# Nanobody variants against a DUF3786 domain-containing protein

The target is a DUF3786 domain-containing protein from Methanomassiliicoccales.

Target sequence: MPCNPAYRQAILLAWDALSGISDEDLASASGGELRGRELVLRTVGKETIVDLADRCVTAPDMLGGGWGLATLHHLRGCLTWKRDDEWVSFDMLPSGRPFAEAFRQRALAPLAERYGKAPSALLNDAEALGGTPVEMGDAAIIVQAFPRLNILIAVWQGDDEVKGRAVMLFDSGGAQTLPAEDLAEVGISIAQALLSTDR

Starting nanobody, numbered sequentially along the chain: QVQLQESGGGLVQPGGSLRLSCAASGFKISDHWMYWVRQAPEKGLEWVSTILKGDGKTYYADSVKGRFTVSRDNAKNTLYLQMNSLKPEDAAQYYCAKQNSDSRAINFGYRGQGTQVTVSS

The two are predicted to dock like this:
Amino acid sequence: MPCNPAYRQAILLAWDALSGISDEDLASASGGELRGRELVLRTVGKETIVDLADRCVTAPDMLGGGWGLATLHHLRGCLTWKRDDEWVSFDMLPSGRPFAEAFRQRALAPLAERYGKAPSALLNDAEALGGTPVEMGDAAIIVQAFPRLNILIAVWQGDDEVKGRAVMLFDSGGAQTLPAEDLAEVGISIAQALLSTDR
Amino acid sequence: QVQLQESGGGLVQPGGSLRLSCAASGFKISDHWMYWVRQAPEKGLEWVSTILKGDGKTYYADSVKGRFTVSRDNAKNTLYLQMNSLKPEDAAQYYCAKQNSDSRAINFGYRGQGTQVTVSS
Repeated sequence: MPCNPAYRQAILLAWDALSGISDEDLASASGGELRGRELVLRTVGKETIVDLADRCVTAPDMLGGGWGLATLHHLRGCLTWKRDDEWVSFDMLPSGRPFAEAFRQRALAPLAERYGKAPSALLNDAEALGGTPVEMGDAAIIVQAFPRLNILIAVWQGDDEVKGRAVMLFDSGGAQTLPAEDLAEVGISIAQALLSTDR
Repeated sequence: QVQLQESGGGLVQPGGSLRLSCAASGFKISDHWMYWVRQAPEKGLEWVSTILKGDGKTYYADSVKGRFTVSRDNAKNTLYLQMNSLKPEDAAQYYCAKQNSDSRAINFGYRGQGTQVTVSS
């Protein structure tokens, strides 16, 4: 069980919010796979494991400490998930404004700094996260955070006068399963995992 | 009209090889980024490989790197996936795909019906 003191009360509340929902309903809603009492979610080419008996979330090692809490919130939100194939930026989210500057500073700016001089490095680094190259900007990928949440990252090369640019987009259906604060944490965790990848 | 038809799947022993083909019509595969994706039973779609338009640079998922090779034959308008050293976890329905041209709806909306690869000992 991930034991992060900064999240203890929120984790307890998140588990309480899942009370009374059957394992089968959580699996169906989230697109996860049940292995006994463990709900397994495909995550960045690896697995997030939700132990429903012991009430513990195990995330891939490259992801940040907030992933477990976001996972529990996402499971609850998946109960009303609807497919929506459009991509939305963080700024387009209803309650995103209070978190937008932190998201820019902790995710977008570092991605632009790392990849803005050599965008093709994004495609190489993304392979370790199961990222799929797609045609947008100078380099772009789609990364699966959860079966119901995909994230697109695109970068544009800069020059002597203008720094490179990065965007992160969320599939609209998945974005609606989480409050903006959790989406920011999910996006930041994936950005930080990319920035930590060996080349 | 745009059509993709996969073939070449089958039953193979672990360590064996298969070559998948994807015949395309209604467009030139050399003008597009082309993809191989796969789906195992009860699982989501998993990206396998990409070949870029133009210079044909290739990319692979970590799980298949070194074992699989994507290529294309522009004269036959056909995409290939050479799969070597096959493992039980490679068993899946394999699809070739192209990205639609609408940048706001980036997805693998154009793909064939797929071809089944089964790996059993």

All structures and outcomes here are computed predictions and may not match real binding.

## Variant 1

Are the binder replacements Y35R and F108Y deleterious to binding?

Prediction: Yes, highly deleterious. In the starting binder, Y35 in CDR1 hydrogen-bonds to the backbone of target P133, and F108 in CDR3 rests against target T132. The variant cannot be placed reliably on the target. A charged arginine may suit this spot poorly, but either replacement could be responsible.

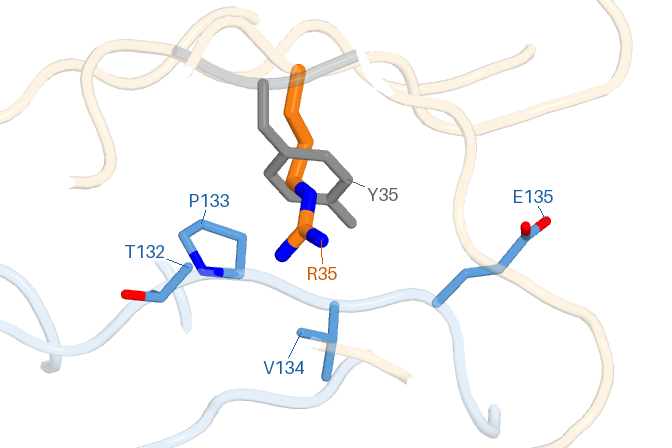
Binder replacement Y35R, with the old side chain in gray, the new one in orange and target T132, P133, V134 and E135 in blue. In every panel, a dashed line is a polar contact in that particular model; the text follows the consensus of the predictions, so the two can differ.

## Variant 2

Does Q99S in the binder's CDR3 help, hurt or make no difference?

Prediction: It hurts. Glutamine hydrogen-bonds to the backbone of target E135, and serine also bonds to that residue. Elsewhere, however, binder Y35, W47 and R104 lose their respective links to target P133, G131 and E86. The shorter side chain may keep its bond at the cost of shifting the binder.

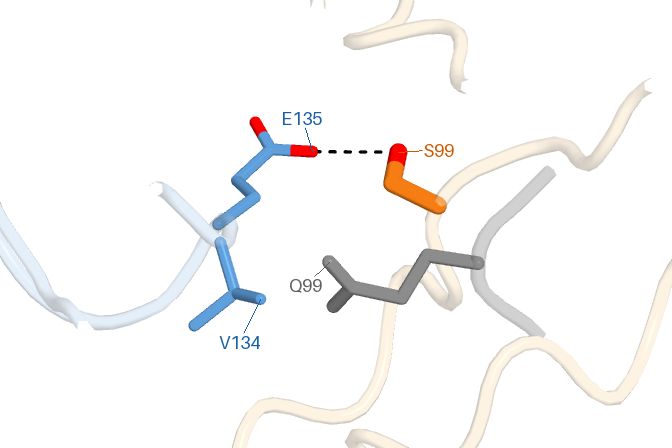
Binder replacement Q99S beside target V134 and E135.

## Variant 3

Is pairing T50I with R104M a neutral change for the binder?

Prediction: No, it is very detrimental. Binder T50 in CDR2 only grazes target P133, while R104 in CDR3 forms a salt bridge with target E86. No dependable complex emerges for the variant. Methionine cannot keep the salt bridge and isoleucine may crowd the interface, though their effects are not separated.

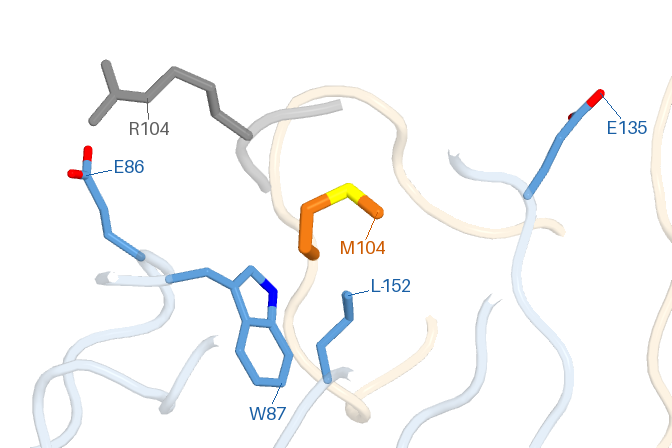
Binder replacement R104M, overlaid on the earlier design's pose, with target E86, W87, E135 and L152.

## Variant 4

Does S101P make this nanobody a better binder?

Prediction: No, a worse one. Binder S101 in CDR3 has no consistent contact with the target, so contacts do not explain why the variant's placement becomes uncertain. Proline restricts the backbone and may favor a shape that the rest of this loop accommodates poorly.

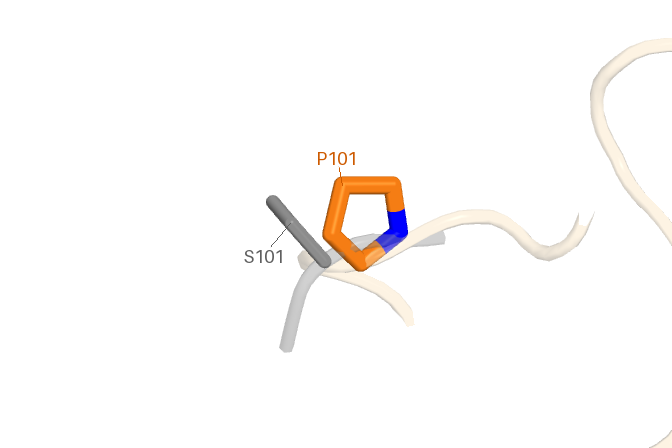
Binder replacement S101P, with no target residue near enough to draw.

## Variant 5

True or false: with W33L and K53Y, the nanobody binds less well than the best design so far?

Prediction: True, far less well. Binder W33 in CDR1 lies across target P133, V134 and E135, and binder K53 in CDR2 pairs with the charge of that glutamate. The variant finds no clear binding position. Losing the broad ring, the positive charge or both could explain this. The starting design remains the best so far.

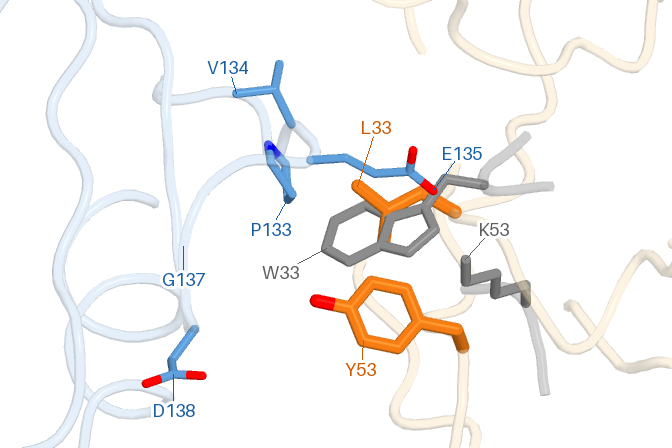
Binder replacements W33L and K53Y near target P133, V134, E135, G137 and D138.

## Variant 6

How would S101P and R104P together change the binder's interaction with the target?

Prediction: They would strengthen it. Binder P101 now touches target E135. Binder P104 trades the salt bridge with target E86 for a backbone hydrogen bond to W87 and nonpolar contact with V134 and L152. Nearby, binder D102 gains a backbone bond to target E135 as binder Q99 lets go of it, and binder I106 moves from target V134 to D85 and W87.

Since S101P alone hurts, adding R104P makes the difference, perhaps by settling CDR3 against a hydrophobic patch. Whether it would help alone is untested. Both replacements are carried forward.

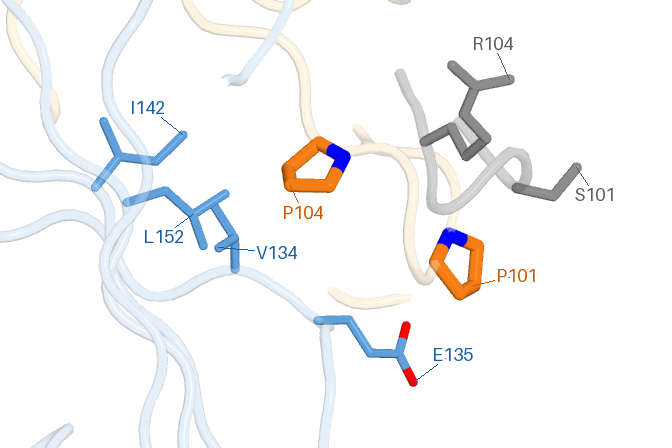
Binder replacements R104P and S101P, with the old binder overlaid on the new pose, beside target V134, E135, I142 and L152.

## Variant 7

Are K57A and I106L in the binder harmful to binding?

Prediction: Yes, very harmful. Binder K57 in CDR2 merely brushes target N124, whereas I106 in CDR3 nestles among target D85, W87, N150 and D171. The variant has no convincing fit. Leucine's different branching is a plausible cause, but the loss of lysine may also matter.

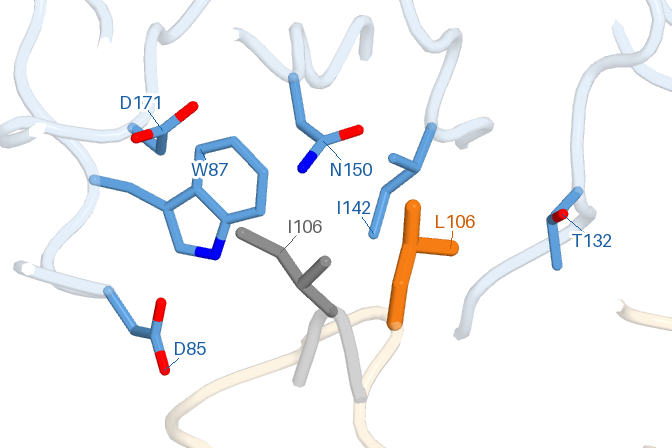
Binder replacement I106L among target D85, W87, T132, I142, N150 and D171.

## Variant 8

How does Q99S rate in the binder carrying P101 and P104: helpful, harmful or neutral?

Prediction: Helpful. Here binder Q99 hardly reaches target V134, while serine sits against target E135 and hydrogen-bonds to it. Binder Y35 switches its bond from the backbone of target P133 to that of E135 and meets V134, and binder T50 takes up a bond to the P133 backbone. Binder W47 loses target G131, and binder D102 loses its bond to target E135.

The same replacement hurts in variant 2. In the altered loop glutamine has little to give up, and a smaller residue may let its neighbors settle closer. Q99S is kept.

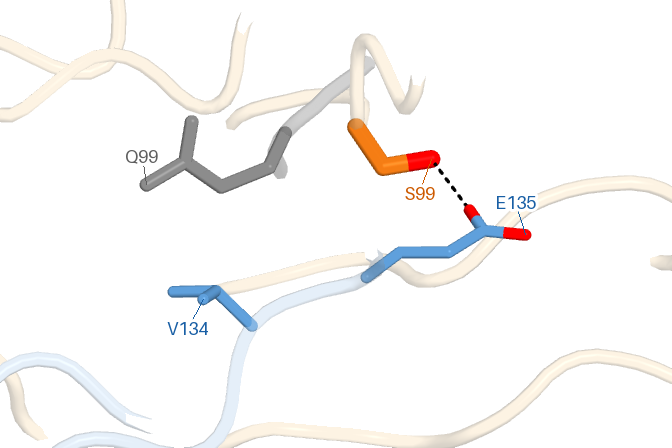
Binder replacement Q99S next to target V134 and E135.

## Variant 9

Are the binder replacements Y59N and I106S neutral as far as binding goes?

Prediction: No, they are strongly detrimental. Binder Y59 in CDR2 covers target L123 and P133, and binder I106 contacts target W87, N150 and D171. With small polar residues at both sites, no reliable complex is modelled, probably because too much packing surface is gone.

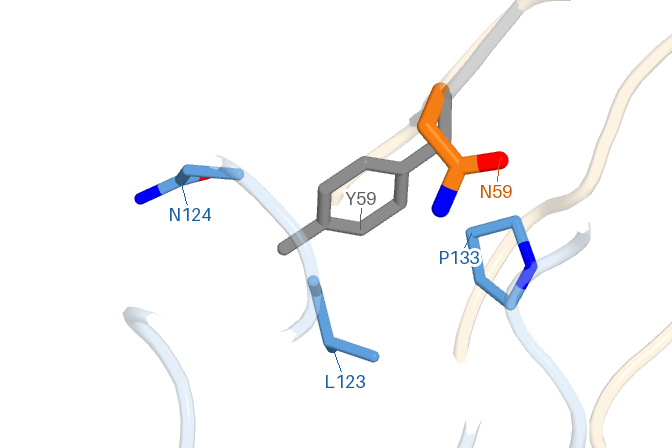
Binder replacement Y59N, overlaid on the earlier design's pose, with target L123, N124 and P133.

## Variant 10

Does I106F improve the binder?

Prediction: No, it makes it worse. Isoleucine fits against target W87, N150 and D171, while phenylalanine leaves these for target I142. Both are hydrophobic, which suggests that size and shape matter at this CDR3 position.

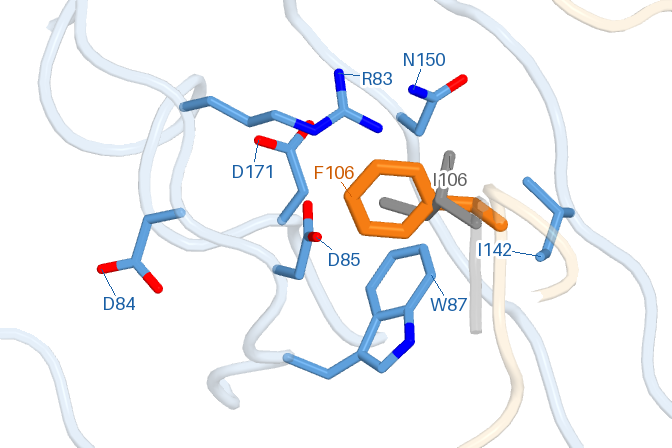
Binder replacement I106F with nearby target residues, including W87, I142, N150 and D171.

## Variant 11

True or false: with W33N and P101Y, the nanobody no longer binds as well as the best design so far?

Prediction: True, it binds much less well. Binder W33 spans target P133 to E135, and binder P101 also leans on that glutamate. The variant's position on the target is unresolved. Asparagine offers much less surface than tryptophan and tyrosine may disturb CDR3, so neither can be singled out.

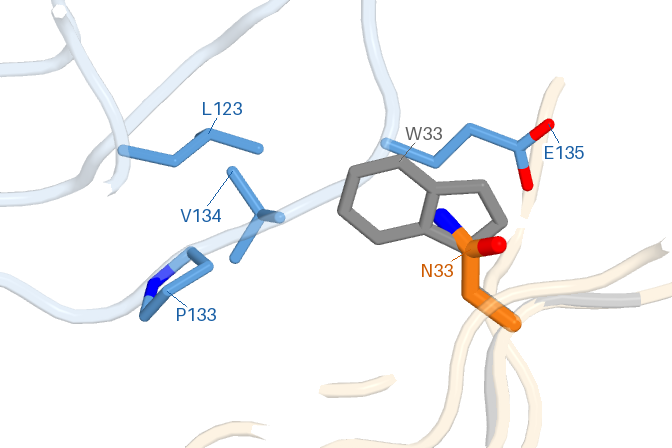
Binder replacement W33N, overlaid on the earlier design's pose, with target L123, P133, V134 and E135.

## Variant 12

How would I29F in the binder's CDR1 affect the interaction?

Prediction: It would strengthen it greatly. Neither side chain makes a lasting contact with the target, so the effect appears indirect. Binder W33 gains a backbone hydrogen bond to target E135, and binder P104 gains contact with target V134. Phenylalanine may fill the space beneath CDR1 better and steady the loop. I29F joins the best design so far.

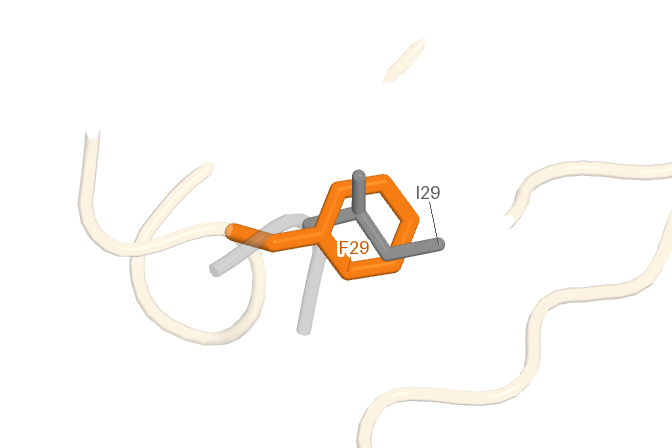
Binder replacement I29F, with no target residue close enough to show.

## Variant 13

Are Y35W and K57L in the binder deleterious to binding?

Prediction: Yes, severely. Binder Y35 touches target V134 and hydrogen-bonds to the backbone of E135, while binder K57 only skims target N124. The variant cannot be positioned with confidence. Tryptophan is bulkier and lacks tyrosine's hydroxyl, making it the likelier cause, though K57L may contribute.

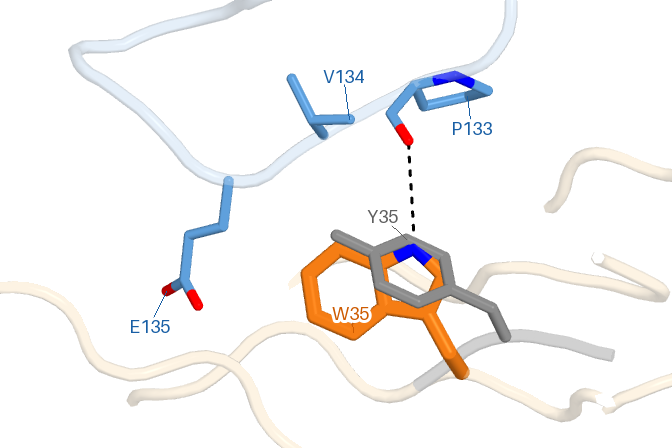
Binder replacement Y35W beside target P133, V134 and E135.

## Variant 14

Does Y35F help the binder, hurt it or leave it unchanged?

Prediction: It hurts badly. Phenylalanine keeps the ring that meets target V134 but has no hydroxyl to offer the backbone of target E135, and no trustworthy binding arrangement remains. Since only the hydroxyl is removed, its hydrogen bond appears to anchor the interface.

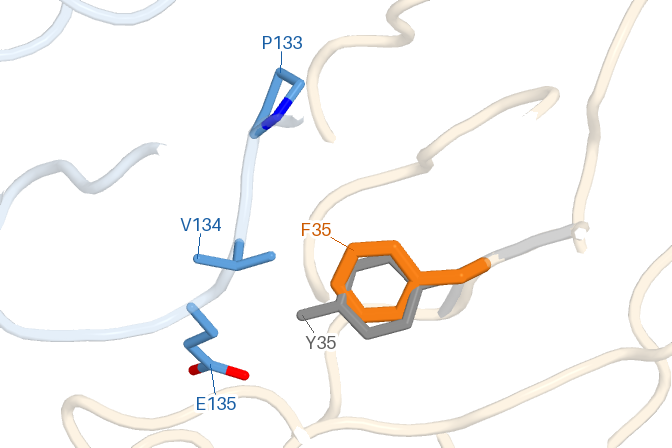
Binder replacement Y35F, overlaid on the earlier design's pose, with target P133, V134 and E135.

## Variant 15

Is combining N100Y and P101H in the binder's CDR3 a neutral change?

Prediction: Yes, roughly neutral. Binder N100 lightly touches target E135, and Y100 has no regular partner. Binder H101 keeps proline's contact with target E135 and adds a hydrogen bond. Binder D102 also bonds to the backbone of target G137, but binder W33 loses target L123. Gains and losses may cancel, and the pair is not kept.

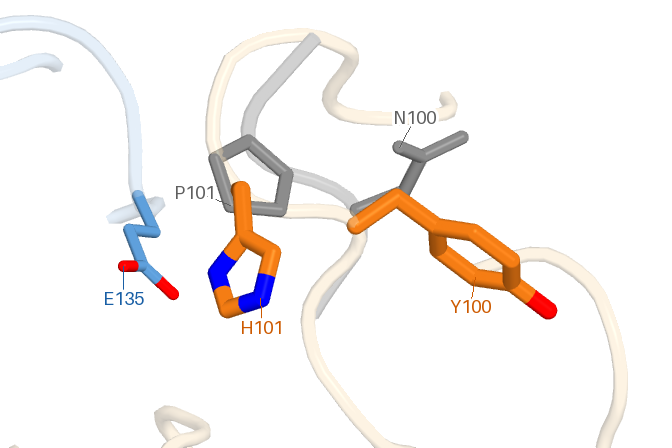
Binder replacements P101H and N100Y near target E135.

## What does this target want from a binder?

The best design overall carries I29F, Q99S, S101P and R104P, and is predicted to bind far better than the start.

Final sequence: QVQLQESGGGLVQPGGSLRLSCAASGFKFSDHWMYWVRQAPEKGLEWVSTILKGDGKTYYADSVKGRFTVSRDNAKNTLYLQMNSLKPEDAAQYYCAKSNPDSPAINFGYRGQGTQVTVSS

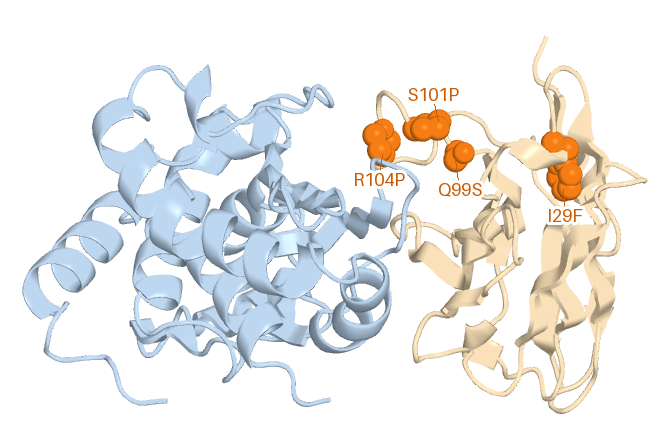
The whole final complex, with the target in pale blue, the binder in pale orange and side chains that differ from the start as orange spheres.

The predictions favor a binder that grips target P133 to E135 with aromatic surface and hydrogen bonds. Binder Y35, with its hydroxyl, has the clearest support. Binder W33, W47 and Y59 supply rings, T50 a hydrogen bond and K53 a positive charge, though none is tested singly. Phenylalanine at binder position 29 seems to support this face indirectly.

In the binder's CDR3, the predictions favor proline at 104 against target V134, M136 and L152, alongside proline at 101, where histidine is tolerated together with Y100. They prefer a small polar serine at 99 once both prolines are present, and a compact, branched isoleucine at 106 beside target W87.

They disfavor removing the hydroxyl at binder position 35, placing phenylalanine at 106, and making Q99S or S101P alone in the starting loop. Paired replacements that shrink binder W33 or Y59 are also predicted to weaken binding sharply.